The binder covers a patch of short strands and loops on a DUF3421 domain-containing protein from Calicophoron daubneyi. Aspartates, a lysine and small polar residues share this surface with exposed leucine, tyrosine and valine side chains. The binder is an antibody Fv, with its heavy and light chains each numbered sequentially. Every structure and outcome here is a computed prediction, and none comes from an experiment.

Target sequence: MGLTWESDSDGHVPDNAISVGDGVYVARMRQSGDLIPGKVVPDNDKAYCCYGGREYEHTRYEVLCNEGSRRYDWVADSDGHVPDDAVEAGRSSQGDKIYIARSRINGEPVVGKVQDGLDCAYFPYGGEEHVKTNYEVLVTRD

Starting binder: VH: EVQLQQSGPELVQPGASVKISCKTSGYDFTRYLMHWVKQSHGKSLEWIGGIHPKLDFISYKQSFKDKATLTVDKSSSTAYMELNSLTSEDSAVYYCATKRLKYWGQGTLVTVSA VL: DILLTQSPAILSVSPGERVSFSCRASQSIDIDLHWFQQRINGSPRLLIEYATKLASGIPSRFSGSGSGTDFTLTINSVESEDIADYYCQQSDQFPWTFGSGTKLEIK

Predicted starting complex, target first:
């Protein structure tokens, strides 16, 4: 009936998975005690998140899906801010809420995180955790 | 009133190390990356790296990975940069800056002399 | 690394003139371009953030434009206190980089 998190593995994505283009989809996974949004790239048979300065590969993850055709948007924000109605995708081991961000690095779409109480978005790309001060946040319309 | 107060000028010999402090006040130290920037005399600004006081995150420009070490002390809201194996190429003013380079320290002059 | 190319290296103008500073990025950085002023004895001072947004406390005679690879800082009526070096800086990705600067001289 709305946005759902559905388990998948080995680069697979369910029907109605939310894409950010170029064969990249929104996922979340546990890393180091955090539940972290990131990306799944079917062509690589893997999902990715970032933590502690590094990109981590995952073969098991949850994919964000829009089964109910819920209205959502990607809304620009910056400097650690998130819009009202931002989708909470996870949280840190210390309980800080984590939201879904997207951007581009070298022309490639990336999905990562904005964590409550911090000043940037963080993206998995090229084996590293990349910092962006300007990004888009996934929001719902209800 | 965000303030970044850096330690005073350093005159050092080649091969030595120096540790520059950046004591902060007036904002939540743990929320923002602290950045360090080098400016050689008469030249442009060069980003050295950034460290997050709360996260386990440090990033360096590649040319500084073996030169600079960034640390923080959360209890004193102070960031540090250590420069090792100093040469004349390291003589410069070094700045700390935060909130995406909105607030800057006053700069610390490091002079490496024979 | 993203190269920022500033031109010209020196601008020499009379008080009251309009001046423009150019910054070109080696690849698209969208709007992640910021402008700084540095007076001879001072730290860098943020003037414009995200290409067009005037920073708090900065006089309205300063403005910024551009996106992608071409960016411009403009002072619509130069004052003597504007004697300084001007730098562009990108925050699109680490390592953050600065342009080589443009020196503004007042005749």
């Amino acid at each position: 009936m709305g946005l759902t998190w559905e388990s998948d593995s080995d680069g697979h994505v369910p029907d109605n998975a939310i894409s950010v283009g170029d064969g990249v989809y929104v996922a979340r996974m546990r890393q180091s005690g955090d539940l972290i949004p990131g990306k799944v790239v079917p062509d690589n048979d893997k999902a990715y998140c970032c933590y502690g300065g590094r990109e981590y590969e995952h073969t098991r993850y949850e994919v964000l899906c829009n089964e109910g055709s819920r209205r959502y948007d990607w809304v620009a924000d910056s400097d650690g801010h998130v819009p009202d109605d931002a989708v909470e995708a996870g949280r840190s081991s210390q309980g800080d809420k984590i939201y879904i961000a997207r951007s581009r690095i070298n022309g490639e779409p990336v999905v990562g995180k904005v964590q409550d109480g911090l000043d940037c978005a963080y993206f998995p790309y090229g084996g590293e955790e990349h910092v962006k001060t300007n990004y888009e946040v996934l929001v719902t319309r209800d | 009133e965000v303030q970044l107060q850096q330690s005073g000028p350093e005159l050092v010999q080649p091969g030595a190390s120096v540790k520059i402090s950046c004591k902060t006040s007036g904002y939540d130290f743990t929320r923002y990356l602290m950045h360090w920037v080098k400016q050689s005399h008469g030249k442009s600004l060069e980003w050295i790296g950034g460290i997050h006081p709360k996260l386990d995150f440090i990033s360096y420009k590649q040319s500084f990975k073996d030169k600079a070490t960034l640390t923080v002390d959360k209890s004193s809201s102070t960031a540090y940069m250590e420069l090792n194996s100093l040469t004349s190429e390291d003589s410069a003013v070094y700045y700390c800056a935060t909130k995406r380079l909105k607030y800057w320290g006053q700069g610390t002059l490091v002079t490496v002399s024979a | 690394d993203i190269l920022l190319t500033q031109s010209p290296a020196i601008l020499s103008v009379s008080p009251g003139e309009r001046v423009s500073f150019s910054c070109r990025a080696s690849q698209s950085i969208d709007i992640d371009l910021h402008w700084f002023q540095q007076r001879i004895n001072g730290s860098p001072r943020l003037l414009i953030e995200y290409a067009t947004k005037l920073a708090s406390g900065i006089p309205s005679r300063f403005s910024g434009s551009g996106s992608g690879t071409d960016f411009t800082l403009t002072i619509n009526s130069v004052e003597s206190e504007d004697i300084a070096d001007y730098y562009c800086q990108q925050s699109d990705q680490f390592p953050w980089t600065f342009g080589s600067g443009t020196k503004l001289e007042i005749k």

The first design carries heavy R100K. In CDR-H3, Arg100 forms a salt bridge with target Asp79 and rests against target Thr133. Predicted affinity is diminished versus the starting binder, which remains the current lead. Lysine keeps both partners, while heavy Arg31 adds a hydrogen bond to the target Leu118 backbone and light Tyr50 packs against target Thr133. Positive charge alone seems insufficient, perhaps because arginine's broad, flat guanidinium group fits this spot better.

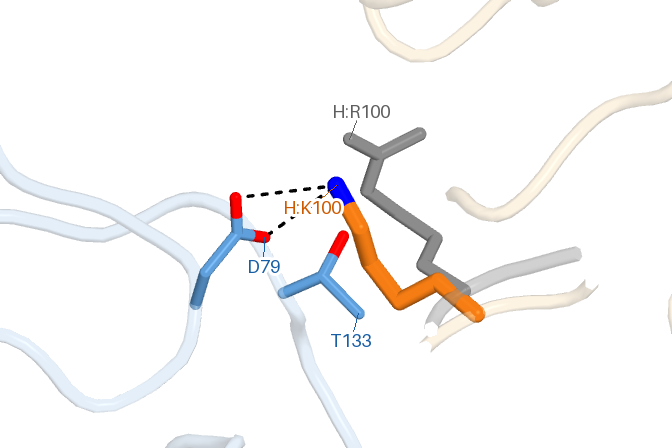
Heavy R100K beside target Asp79 and Thr133, with the old side chain gray, the new one orange and the target's residues blue. Throughout, dashed lines are the polar contacts of just the one model drawn; the text goes by what most predictions agree on, which may be fewer bonds.

Next comes light S91T, in CDR-L3, where Ser91 hydrogen bonds to target Thr133. As far as modelled binding goes, the mutation is beneficial, and this design becomes the current lead. Threonine preserves the bond, and its extra methyl group may steady the hydroxyl's position. Heavy Arg31 again reaches the target Leu118 backbone, but it also does so with R100K, making that an unlikely explanation on its own.

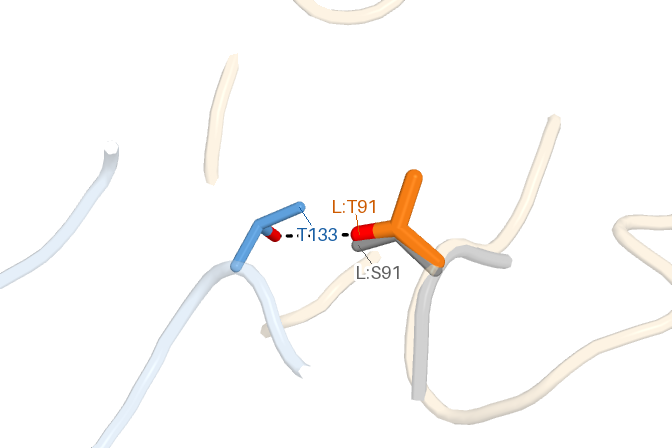
Light S91T beside target Thr133.

Heavy H52Y changes a CDR-H2 histidine that only grazes target Leu118, Asp119 and Tyr122 in the current lead. The predicted interaction loses much of its strength, and the variant has no reliable bound structure. A plausible reason is that tyrosine's longer, rigid side chain cannot fit here. Sparse contact need not mean spare room.

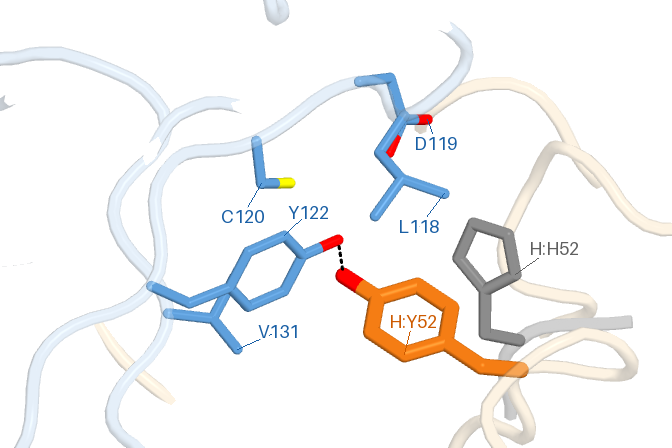
Heavy H52Y with target Leu118, Asp119, Cys120, Tyr122 and Val131.

Light Y50I replaces a CDR-L2 tyrosine that lies against target Ser78, Asp79 and Asn134 and hydrogen bonds to Asp79 and Thr133, including the latter's backbone. This variant is predicted to bind far worse than the current lead, and its placement on the target is uncertain. Isoleucine has neither a flat ring nor a hydroxyl, so it probably gives up both the packing and the polar bonds.

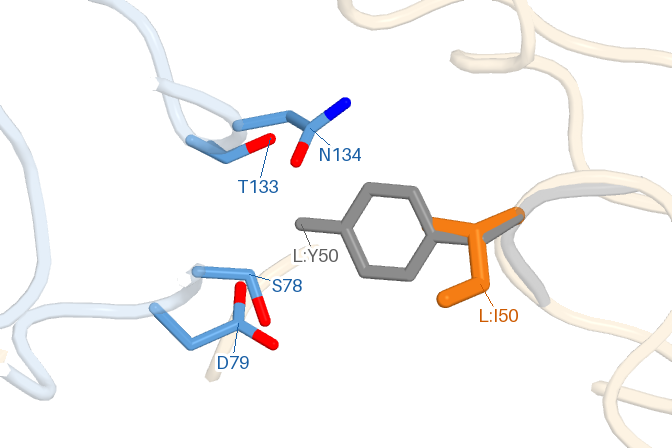
Light Y50I, overlaid on the earlier design's pose, with target Ser78, Asp79, Thr133 and Asn134.

Light D92P alters CDR-L3, where Asp92 holds target Lys132 through a salt bridge and a backbone hydrogen bond. The binder is expected to hold the target much more loosely, and no dependable pose emerges. Proline removes the negative charge and restricts the backbone, either of which could undo the pairing with the lysine.

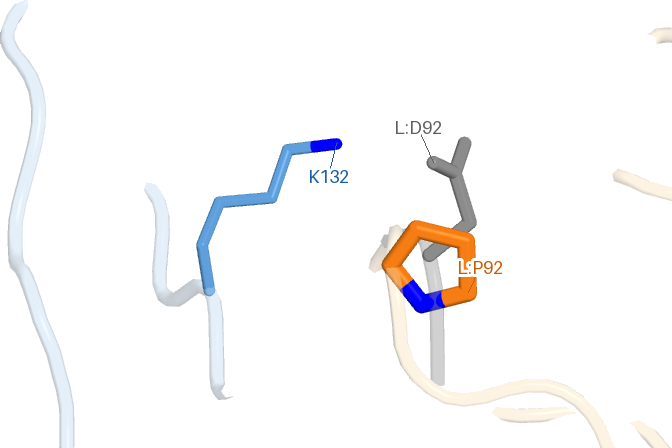
Light D92P, overlaid on the earlier design's pose, with target Lys132.

Heavy R100H returns to the arginine that pairs with target Asp79 and touches Thr133. Against the current lead, the computed outcome is a large loss. Histidine still contacts both and also meets target Asp119, hydrogen bonding to its backbone, but the salt bridge is gone. Being shorter and mostly uncharged, it probably serves this acidic spot poorly. The order of arginine, lysine and then histidine suggests that both charge and shape count.

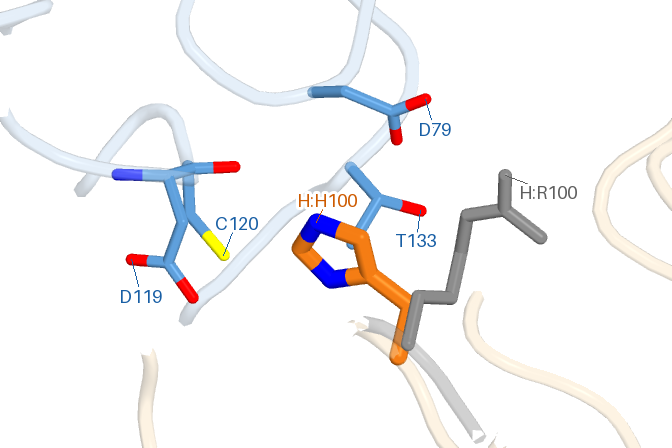
Heavy R100H with target Asp79, Asp119, Cys120 and Thr133.

Heavy L33V shortens a CDR-H1 leucine whose backbone hydrogen bonds to target Asp119. Predicted affinity falls far below that of the current lead, with no trustworthy model of the complex. Valine has the same backbone atoms, so the contact alone does not explain this. Branching closer to the backbone might shift the loop, or the shorter side chain might leave a gap.

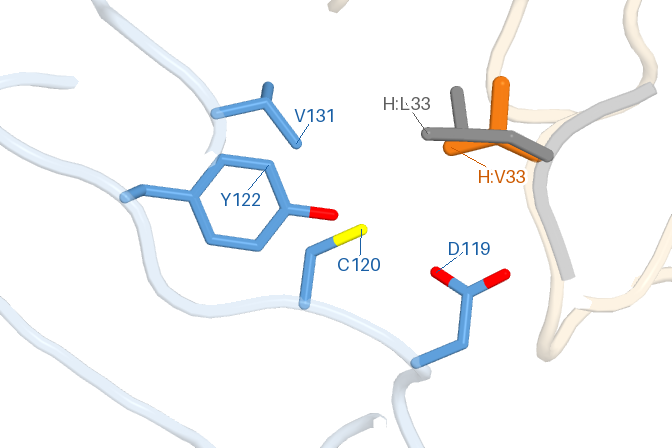
Heavy L33V with target Asp119, Cys120, Tyr122 and Val131.

Heavy L55G removes a CDR-H2 side chain that leans on target Leu118 and Tyr122. For predicted binding, the mutation is about neutral, and the current lead is unchanged. Glycine makes no lasting contact, but heavy His52 and Lys54 now settle against target Leu118. These neighbors may make up for the missing leucine.

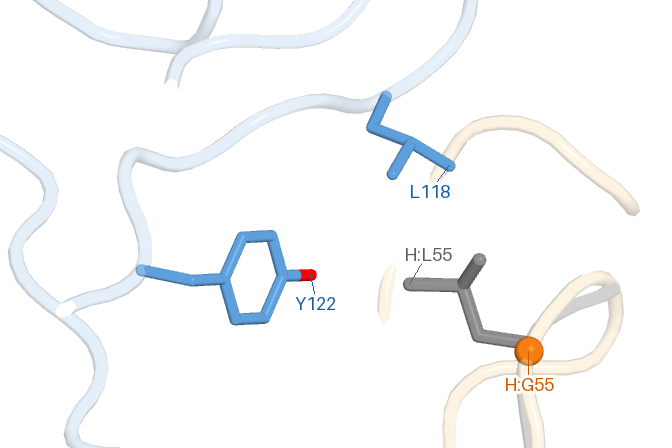
Heavy L55G with target Leu118 and Tyr122.

Light D92V puts valine in place of the aspartate that pairs with target Lys132 through side chain and backbone. The modelled interaction is much weaker than the current lead's and lacks a convincing pose. Valine constrains the backbone less than proline does, so the lost charge becomes the likelier common cause.

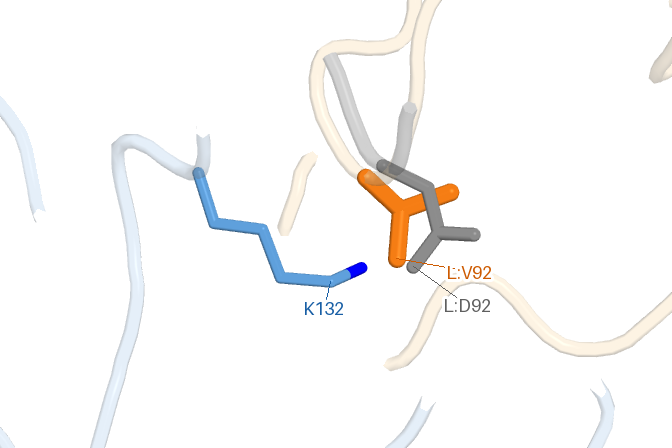
Light D92V beside target Lys132.

Heavy K54L exchanges a CDR-H2 lysine that forms a salt bridge with target Asp96. This variant is predicted to bind better and becomes the current lead, carrying light S91T with it. Leucine gives up the bridge and only brushes target Leu118, so direct contacts hardly account for the gain. One possibility is that the bridge barely repays the cost of stripping water from a flexible lysine, and a nonpolar residue sits more comfortably near Leu118.

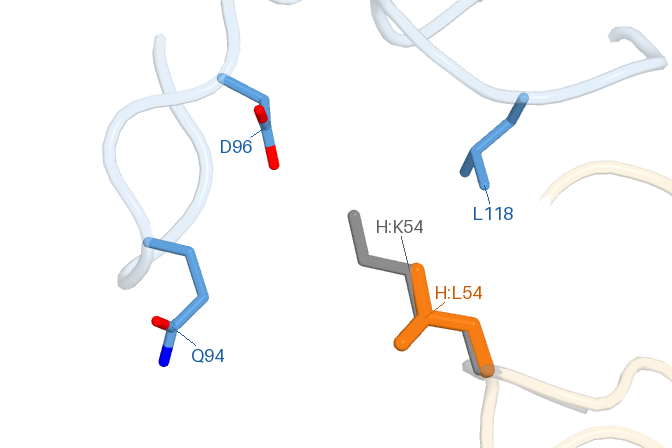
Heavy K54L with target Gln94, Asp96 and Leu118.

Light F94L changes the CDR-L3 phenylalanine that rests on target Val131. The modelled binder holds the target far more loosely than the current lead does. Leucine still touches Val131, so no missing partner explains the drop. The broader aromatic ring may cover the valine more completely or better support the surrounding loops.

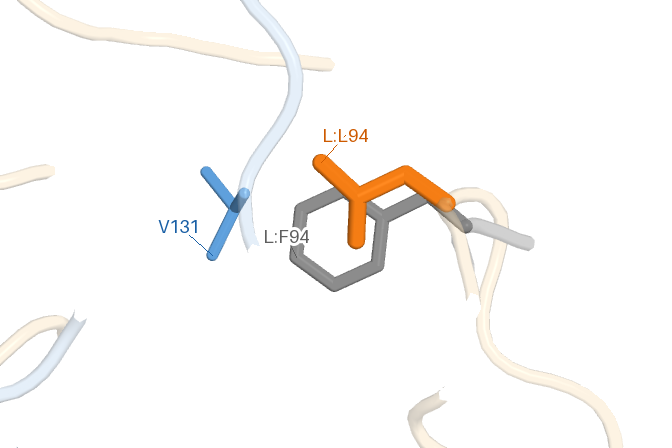
Light F94L beside target Val131.

Light D92W tries a large aromatic residue where aspartate makes its salt bridge and backbone hydrogen bond to target Lys132. The predicted outcome is a heavy loss against the current lead, and the binding arrangement is unresolved. Proline, valine and tryptophan differ widely in shape, yet all lack a carboxylate, which points to a need for negative charge opposite this lysine.

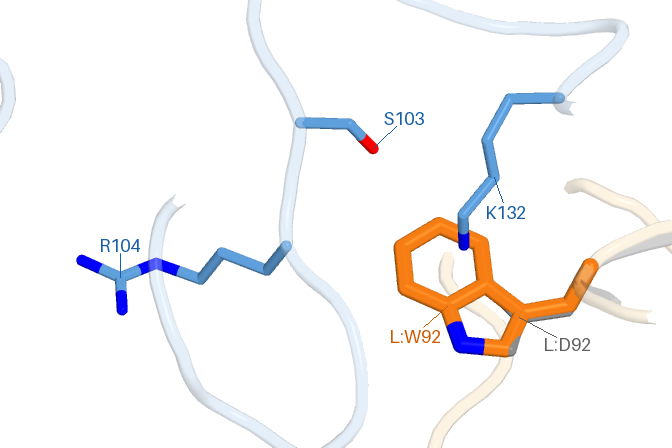
Light D92W, overlaid on the earlier design's pose, with target Ser103, Arg104 and Lys132.

Heavy D28T modifies a CDR-H1 aspartate that has no persistent contact with the target. Computed affinity is diminished versus the current lead. Threonine makes no steady contact either, so the interface offers no explanation. An indirect effect on loop shape or overall charge is possible.

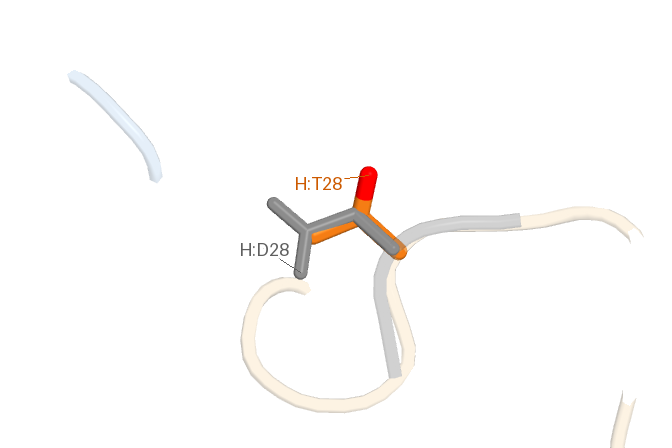
Heavy D28T, with no target residue close enough to be drawn.

Light Y50H substitutes a smaller ring for the tyrosine that packs against target Ser78, Asp79 and Asn134 and hydrogen bonds to Asp79 and Thr133. For modelled binding, the mutation is strongly detrimental, and the pose cannot be established with confidence. Histidine is aromatic and polar, but probably cannot reach as far as the tyrosine hydroxyl. Taken with the isoleucine result, this suggests that the site needs tyrosine's particular length and chemistry.

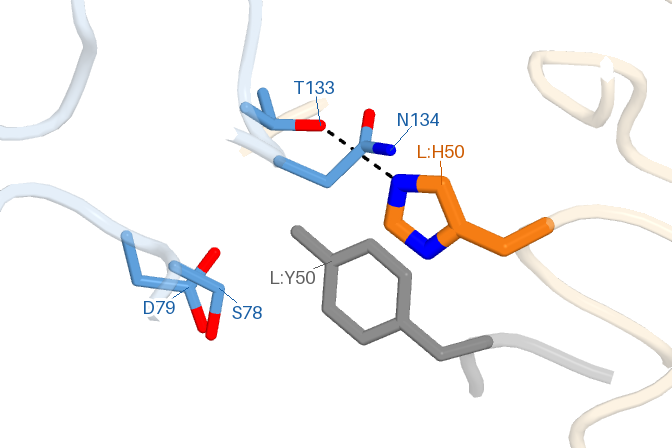
Light Y50H with target Ser78, Asp79, Thr133 and Asn134.

Heavy H52M revisits the histidine in faint contact with target Leu118, Asp119 and Tyr122. The predicted interaction gains strength over the current lead, and the mutation is kept. Methionine packs against target Leu118. Nearby, heavy Leu54 now meets target Gln94, and heavy Arg31 forms a salt bridge with target Asp96 and a hydrogen bond to the Asp116 backbone. A flexible, nonpolar chain can probably adapt to a space that tyrosine's ring cannot, though the new neighboring contacts may also contribute.

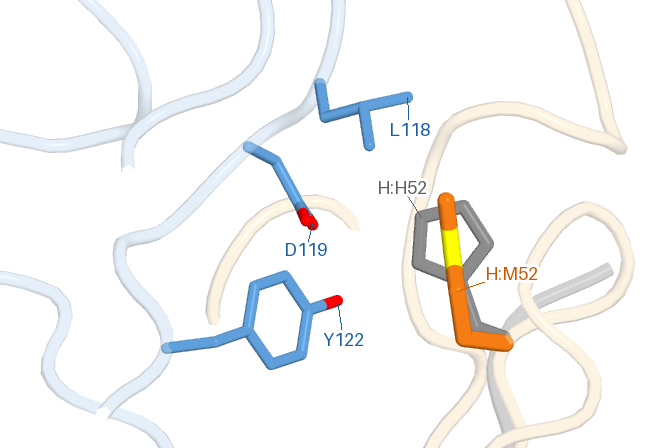
Heavy H52M with target Leu118, Asp119 and Tyr122.

The best design overall combines light S91T with heavy H52M/K54L. It is predicted to bind far better than the starting binder, and its interface is modelled with confidence.

Final binder: VH: EVQLQQSGPELVQPGASVKISCKTSGYDFTRYLMHWVKQSHGKSLEWIGGIMPLLDFISYKQSFKDKATLTVDKSSSTAYMELNSLTSEDSAVYYCATKRLKYWGQGTLVTVSA VL: DILLTQSPAILSVSPGERVSFSCRASQSIDIDLHWFQQRINGSPRLLIEYATKLASGIPSRFSGSGSGTDFTLTINSVESEDIADYYCQQTDQFPWTFGSGTKLEIK

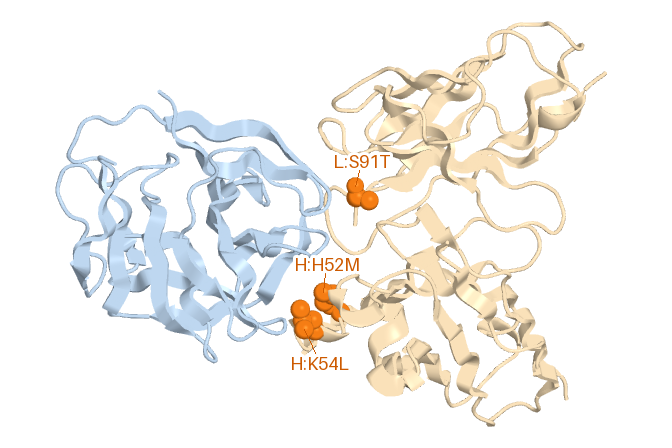
The whole final complex, with the target pale blue, the binder pale orange and the side chains that differ from the start as orange spheres.

The predictions favor precise polar partners around target Asp79, Lys132 and Thr133. That means arginine at heavy 100 and tyrosine at light 50 facing Asp79, aspartate at light 92 facing Lys132, and threonine at light 91 bonding to Thr133. Target Val131 is better served by phenylalanine than leucine at light 94, and heavy 33, whose backbone meets target Asp119, prefers leucine to valine.

Around target Leu118, the predictions favor nonpolar, nonaromatic side chains, with methionine at heavy 52 and leucine at heavy 54. Heavy 55 tolerates glycine, at least alongside the original His52 and Lys54. The changes to avoid are tyrosine at heavy 52, loss of the charge at light 92 or heavy 100, and smaller substitutes for the aromatic residues at light 50 and 94. Even mild swaps, such as lysine at heavy 100 or threonine at heavy 28 outside the contact surface, carry a predicted cost.